# Mutations at the interface between a nanobody and a DUF1488 family protein

The target was a DUF1488 family protein from Pseudomonadota, or possibly one domain of it: MALSFSNPSRSYDGTKHGVWFWGYDNTREITFFVEDHVLMNFDSDLEADEAGVLASFDRHRDEILKFAMSLYVNDRRQALYTLH

The starting binder was a nanobody: EVQLVESGGGLVQPGGSLTLSCAASGSDFSNDFLAWYRQAPGKKRELVAGISSSDVALYMDSVKGRFTISRDNAKNSVYLQMNSLRAEDTAVYYCTAIVETPSSNSFEFYWGQGTLVTVSS

Modelled complex:
């Protein structure tokens, strides 16, 4: 399995209420989205604004990446995976 | 040698309950993500539930409200409580540990041999 998360970028989406982040399977870009309520399972005191959500994502990035990997190994054909 | 050994599978009627257990040996997985996957005949293996090292659980929609994942780090074990079982839950269930390898920026998966759950009237 070649999926890596070497790109530390993430992007808040206030309309969809979550955070975009990206992994790469060799040259293939894989898009992930983690919903705010998943982050609230890590941080019950989470402030639901952009800064608070991004800070929560950054604090728990290692665990979120493991969730993302668990979805990706299940079906590698998709280009978008949602943690919800 | 790292080993994950599932137990608790069996035959159960619809609406019934089972508890699956997974005991790990050969490594301490207290800091690793643990998960249950299942594979029904003729279908792809799918994630059922995962649990972080900090006991944060994530469930697939098909099992939310019916299944509960838990871990006992002192016993190096993970559990799946399955309630309100349905025919579509029939599958071989696999325990999995997902271990990050920081030096190579990659993940390794350790899989058990599986335990069969059959839900049939």

Residues are numbered sequentially along each chain, not by an antibody scheme. All structures and binding outcomes were computed, and none was measured in an assay.

The site centred on a helical stretch of the target, where nonpolar F67, M69, L71 and V73 lay alongside charged D62, E63 and K66 and polar S70 and N74. The starting nanobody met it with its three CDR loops and part of its framework, while CDR2 also reached target N41 and F42. Each trial was compared with its parent, the best design up to that point.

## Trial 1: S106V/F109M

In the S106V/F109M variant, the binder's predicted hold on the target was stronger. Within CDR3, F109 had lain against target M69 and V73, whereas the more flexible methionine kept only V73. Neither serine nor valine at 106 made a steady contact. New hydrogen bonds from the binder's N31 and S54 backbones to target K66 and E63, respectively, suggested better seating, although contacts with target L71 were lost. Neither mutation could be credited alone, and both were carried forward.

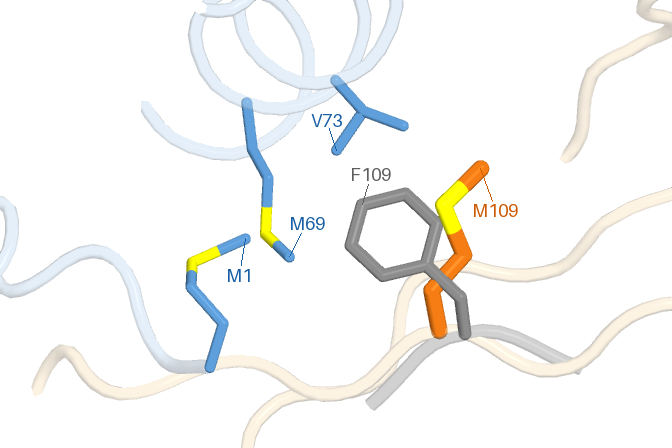
F109M beside target M69 and V73, with the old side chain gray, the new one orange and target residues blue. In every panel, a dashed line is a polar contact in that particular model; a bond that most other predictions lack is treated as absent in the text.

## Trial 2: S54H/V56Y

Adding S54H/V56Y to CDR2 was expected to weaken binding. S54 had hydrogen-bonded to target E63 through backbone and side chain, whereas histidine merely rested against it. Y56 bonded to the backbone of target N41 and F42 but lost valine's contact with F67. A small hydroxyl probably suited the target carboxylate better than a ring did.

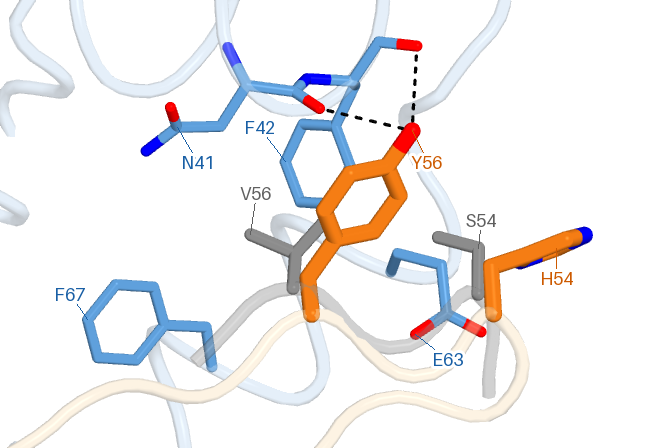
S54H and V56Y with target N41, F42, E63 and F67.

## Trial 3: V56M/N105Y/F107W

Built from the parent, V56M/N105Y/F107W was predicted to be by far the weaker binder. It could not be placed reliably on the target, so its contacts were unknown. In the parent's CDR3, N105 had paired backbones with target F5, and F107 had nestled among target F5, L65, K66 and M69. Larger rings may have overcrowded this patch.

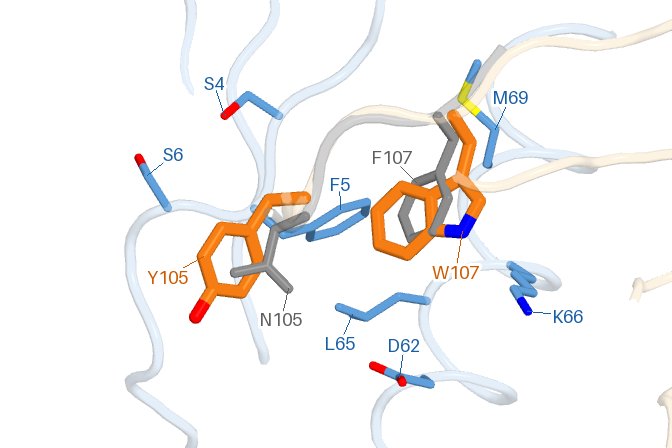
N105Y and F107W with target S4, F5, S6, L65, K66 and M69.

## Trial 4: V56S/E100Y

In the V56S/E100Y variant, the modelled hold was weaker. Tyrosine removed a CDR3 negative charge from beside target D62 and lay against D62, L65 and K66. S56 bonded to the target N41 backbone but no longer reached F67. Binder S52 and the S54 backbone also lost hydrogen bonds to target E63, which may have outweighed any relief of repulsion.

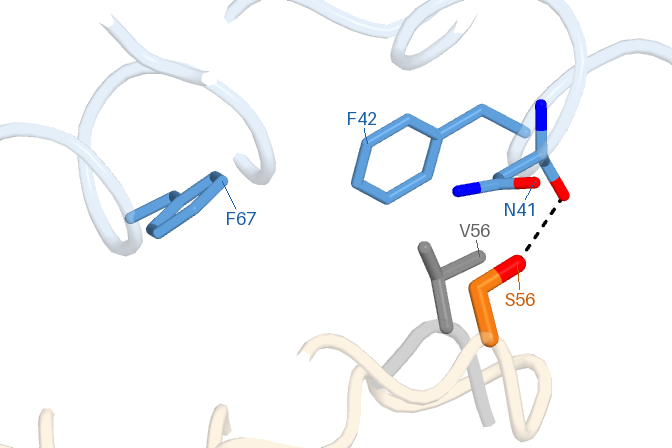
V56S with target N41, F42 and F67.

## Trial 5: S52M

Introducing S52M into CDR2 was predicted to loosen binding. Methionine lay against target F42, E63 and F67 but could not replace serine's hydrogen bond to E63. The added nonpolar contact apparently did not compensate.

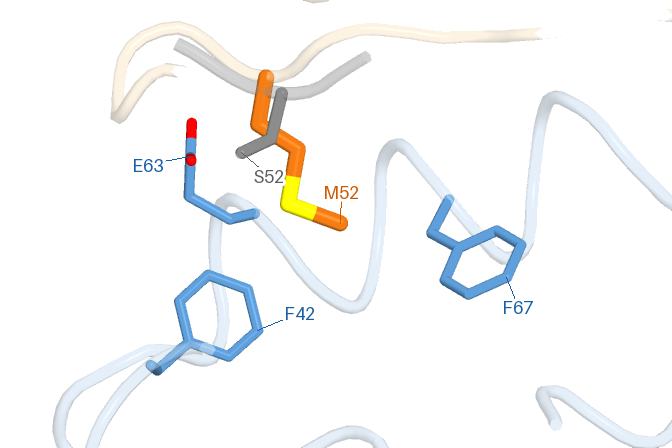
S52M among target F42, E63 and F67.

## Trial 6: V56W

The V56W variant, made from the same parent, was computed to be the weaker binder. Tryptophan kept valine's partners, reached target V38 and hydrogen-bonded to target N41. These richer contacts did not explain the decline.

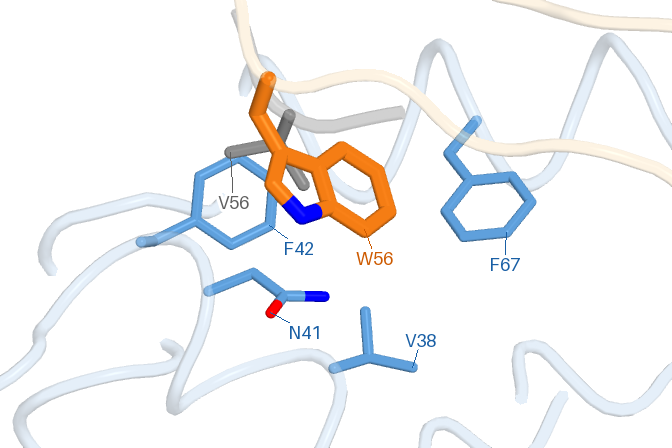
V56W with target V38, N41, F42 and F67.

## Trial 7: S52L

With S52L, the predicted hold on the target was weaker. Like methionine, leucine touched target F42 and E63 at the expense of the hydrogen bond to E63, supporting the inference that this position needed a small donor.

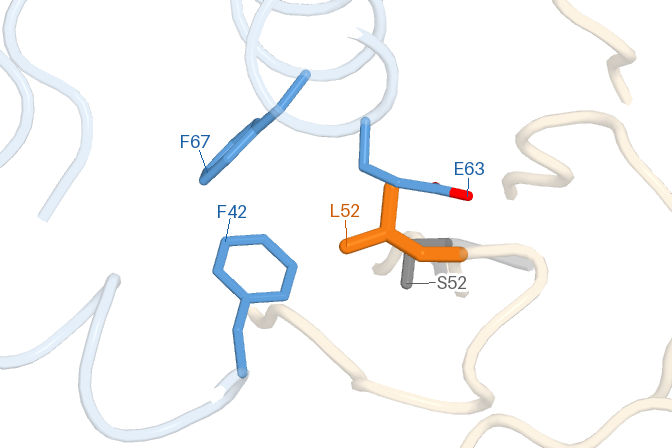
S52L beside target F42, E63 and F67.

## Trial 8: E100D

Adding E100D to CDR3 was expected to make binding much tighter. Aspartate remained near the like charge of target D62 but formed a salt bridge with target K66 that glutamate had lacked. The shorter side chain probably positioned the carboxylate better. Further along the loop, N105 and V106 gained contacts with target S6 and S4, respectively, although N105 lost its bond to target R61. This variant became the parent.

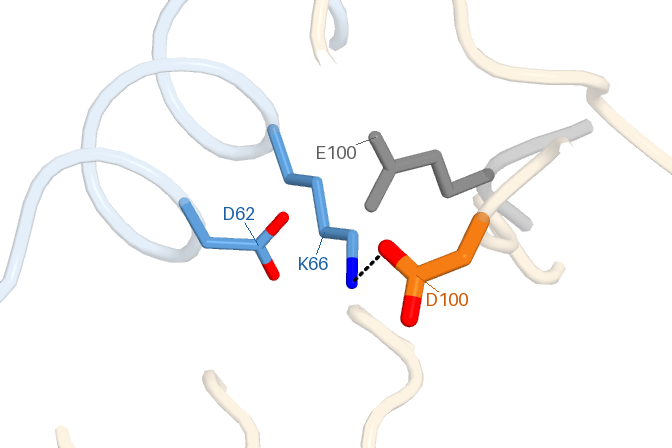
E100D with target D62 and K66.

## Trial 9: N105G

Derived from the new parent, N105G was the weaker binder in the prediction. Asparagine had rested on target F5 and S6 and paired backbones with F5, whereas glycine only grazed target S4. Greater loop flexibility may have undone the pairing in this background.

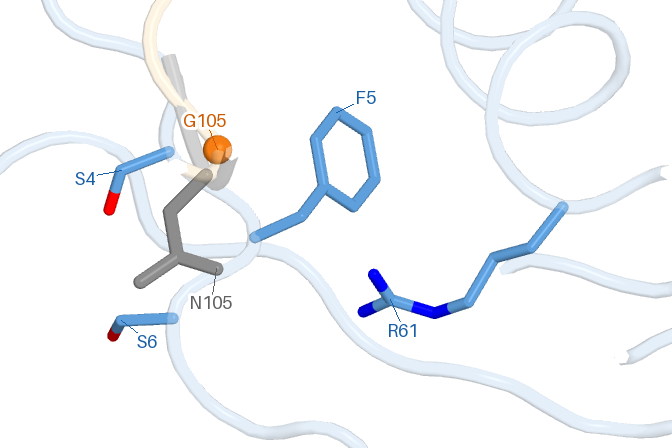
N105G with target S4, F5, S6 and R61.

## Trial 10: F33L/L58R/N105G

In the F33L/L58R/N105G variant, the computed hold was far weaker, and no dependable bound arrangement emerged. F33 in CDR1 had covered target K66, F67 and S70, and L58 in CDR2 had also met F67. Disturbing these helix contacts together with the CDR3 pairing may have removed too much support.

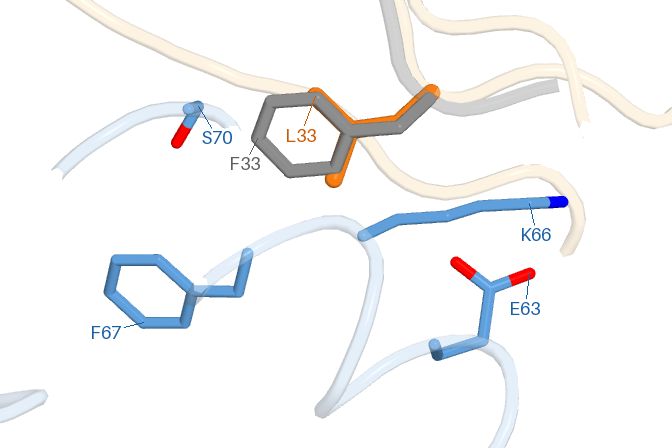
F33L with target E63, K66, F67 and S70.

## Trial 11: I98Q/V106H

Adding I98Q/V106H to CDR3 was predicted to weaken binding greatly. I98 had lain across target K66, M69 and S70. Glutamine bonded to the K66 backbone but left S70, while H106 lost valine's contact with target S4. Binder N31 and S53 also lost hydrogen bonds. A polar amide may have been costly to bury against the helix, although its effect was not isolated.

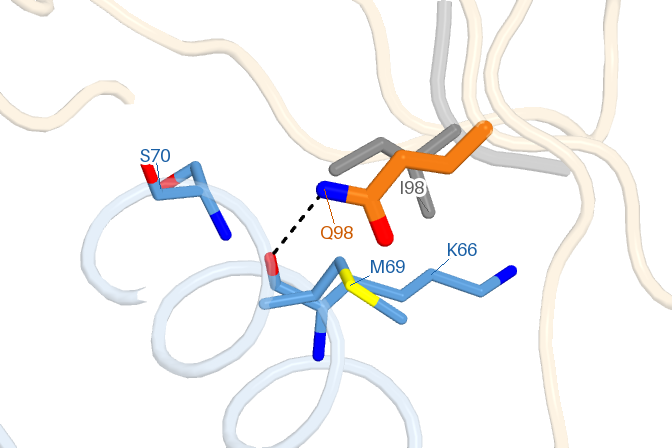
I98Q with target K66, M69 and S70.

## Trial 12: F33Y/F107Y

Built from the parent, F33Y/F107Y was modelled as the weaker binder. Both rings kept their partners, and the new hydroxyls bonded to target S70 and D62, respectively. Apart from binder V106 losing target S4, the contacts offered little explanation. Stripping water from the hydroxyls may have cost more than their bonds returned.

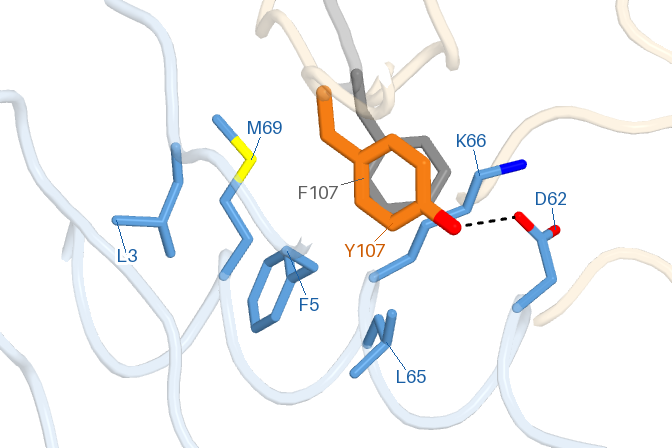
F107Y among target L3, F5, D62, L65, K66 and M69.

## Trial 13: I98Y/N105L/M109F

In the I98Y/N105L/M109F variant, the predicted hold was much weaker. Y98 lost isoleucine's contact with target K66, and L105 only brushed target L3 to S6, without backbone pairing. F109 met target V73 as methionine had. Hydrogen bonds from binder N31, S53 and S54 were lost too, suggesting that the CDR3 changes unsettled the other loops.

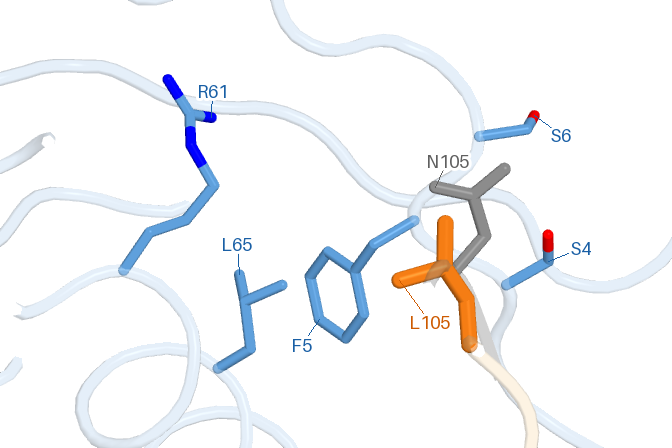
N105L with target S4, F5, S6, R61 and L65.

## Trial 14: S54I/V56T

Placing S54I/V56T in CDR2 was expected to make binding far weaker. Isoleucine gave up serine's bonds to target E63 for glancing contact with F42 and H60, and binder S52 lost its E63 bond as well. T56 kept valine's partners and bonded to the target N41 backbone, so the broken E63 network seemed the likelier cause.

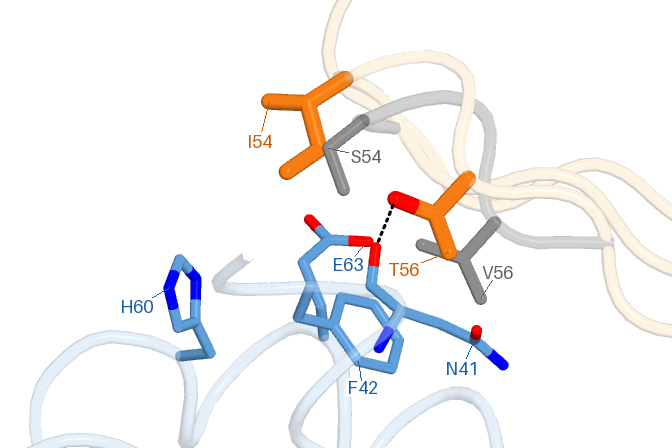
S54I and V56T with target N41, F42, H60 and E63.

## Trial 15: F33L

The parent carrying F33L alone was predicted to be much the weaker binder. Leucine retained target K66 and F67 but not S70. The nanobody shifted, and its framework L47 lost both packing and a backbone hydrogen bond with target N74. In this parent, the aromatic ring apparently helped set the binder's orientation.

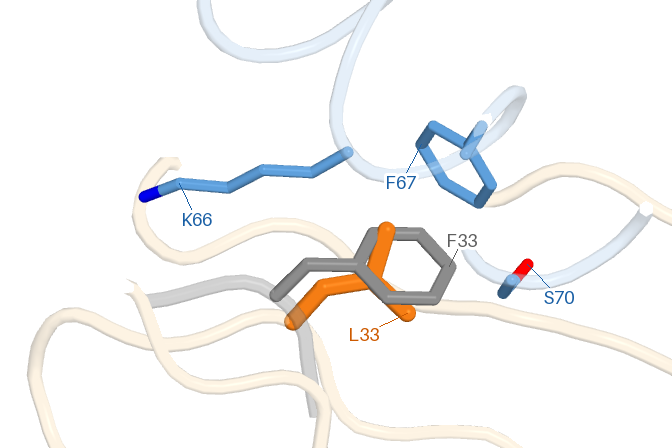
F33L beside target K66, F67 and S70.

## Trial 16: F33L/L58R/V99A

In the F33L/L58R/V99A variant, the modelled hold was stronger. L33 again missed target S70, but the long arginine at 58 kept target F67, reached L83 and hydrogen-bonded to the H84 backbone. In CDR3, A99 grazed target K66, where valine had made no steady contact.

Because F33L had fared badly both alone and with L58R/N105G, its effect appeared to depend on context. The arginine's reach and a less crowded CDR3 base may both have helped, but their contributions were not separated. All three mutations were carried forward.

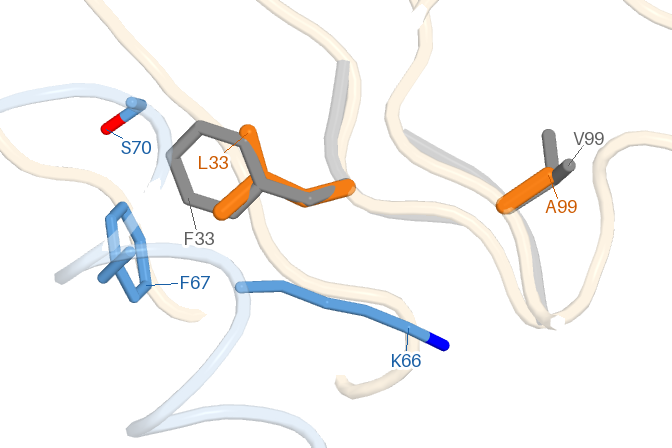
F33L and V99A with target K66, F67 and S70.

## Trial 17: S53A/N105G/M109Q

Adding S53A/N105G/M109Q was expected to leave binding about the same, and the parent was retained. In CDR2, A53 replaced serine's side-chain bond to target E63 with a backbone bond. Q109 only skimmed target M69 and V73, where methionine had rested on V73. Unlike in trial 9, G105 kept the backbone pairing with target F5, which may explain why it was tolerated.

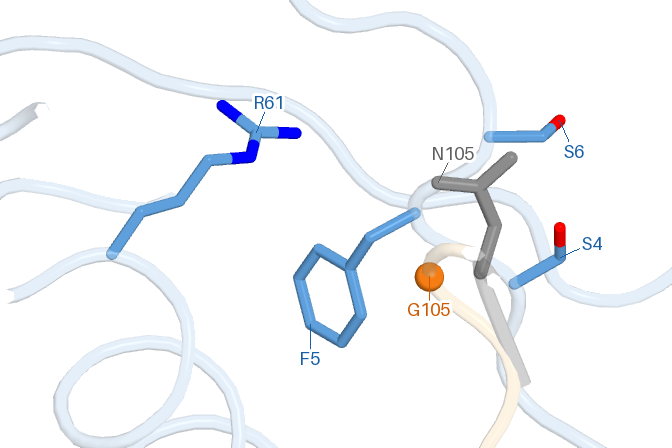
N105G beside target S4, F5, S6 and R61.

## The final design: F33L/L58R/V99A/E100D/S106V/F109M

The best design came from trial 16 and was predicted to bind far more strongly than the starting nanobody: EVQLVESGGGLVQPGGSLTLSCAASGSDFSNDLLAWYRQAPGKKRELVAGISSSDVARYMDSVKGRFTISRDNAKNSVYLQMNSLRAEDTAVYYCTAIADTPSSNVFEMYWGQGTLVTVSS

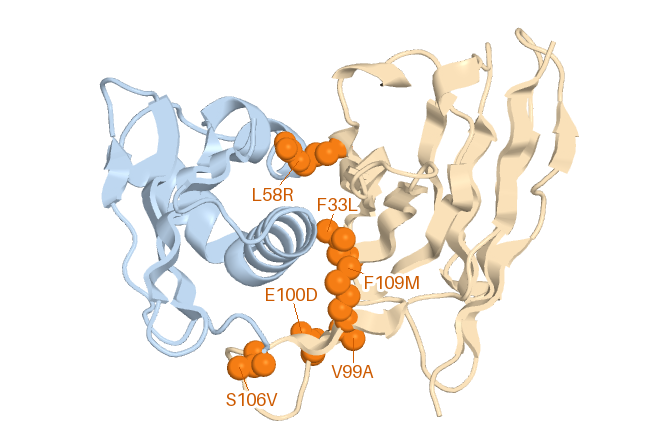
The final complex, with the target pale blue, the binder pale orange and side chains that differ from the start as orange spheres.

## What the target wanted from a binder

At the charged end of the target helix, the predictions favored short polar side chains: binder S52 and S54 around target E63, and D100 paired with target K66. Along the rest of the helix they favored nonpolar packing from binder I98 and F107, with M109 on target V73 in an apparently more tolerant position. Framework Y37 and L47, never varied, held target S70 and N74.

At the edges of the site, the predictions favored compact V56 against target N41 and F42, and a residue at binder position 105 that preserved backbone pairing with target F5, most reliably asparagine. Binder position 33 was best kept nonpolar, with leucine favored only alongside R58 and A99.

The predictions disfavored bulky replacements in CDR2 at 52, 54 and 56, as well as the combinations that enlarged F107 or replaced I98. Extra contacts were not enough by themselves, and variants that gained them while giving up the S52 or S54 bonds to target E63 were consistently predicted to bind more weakly.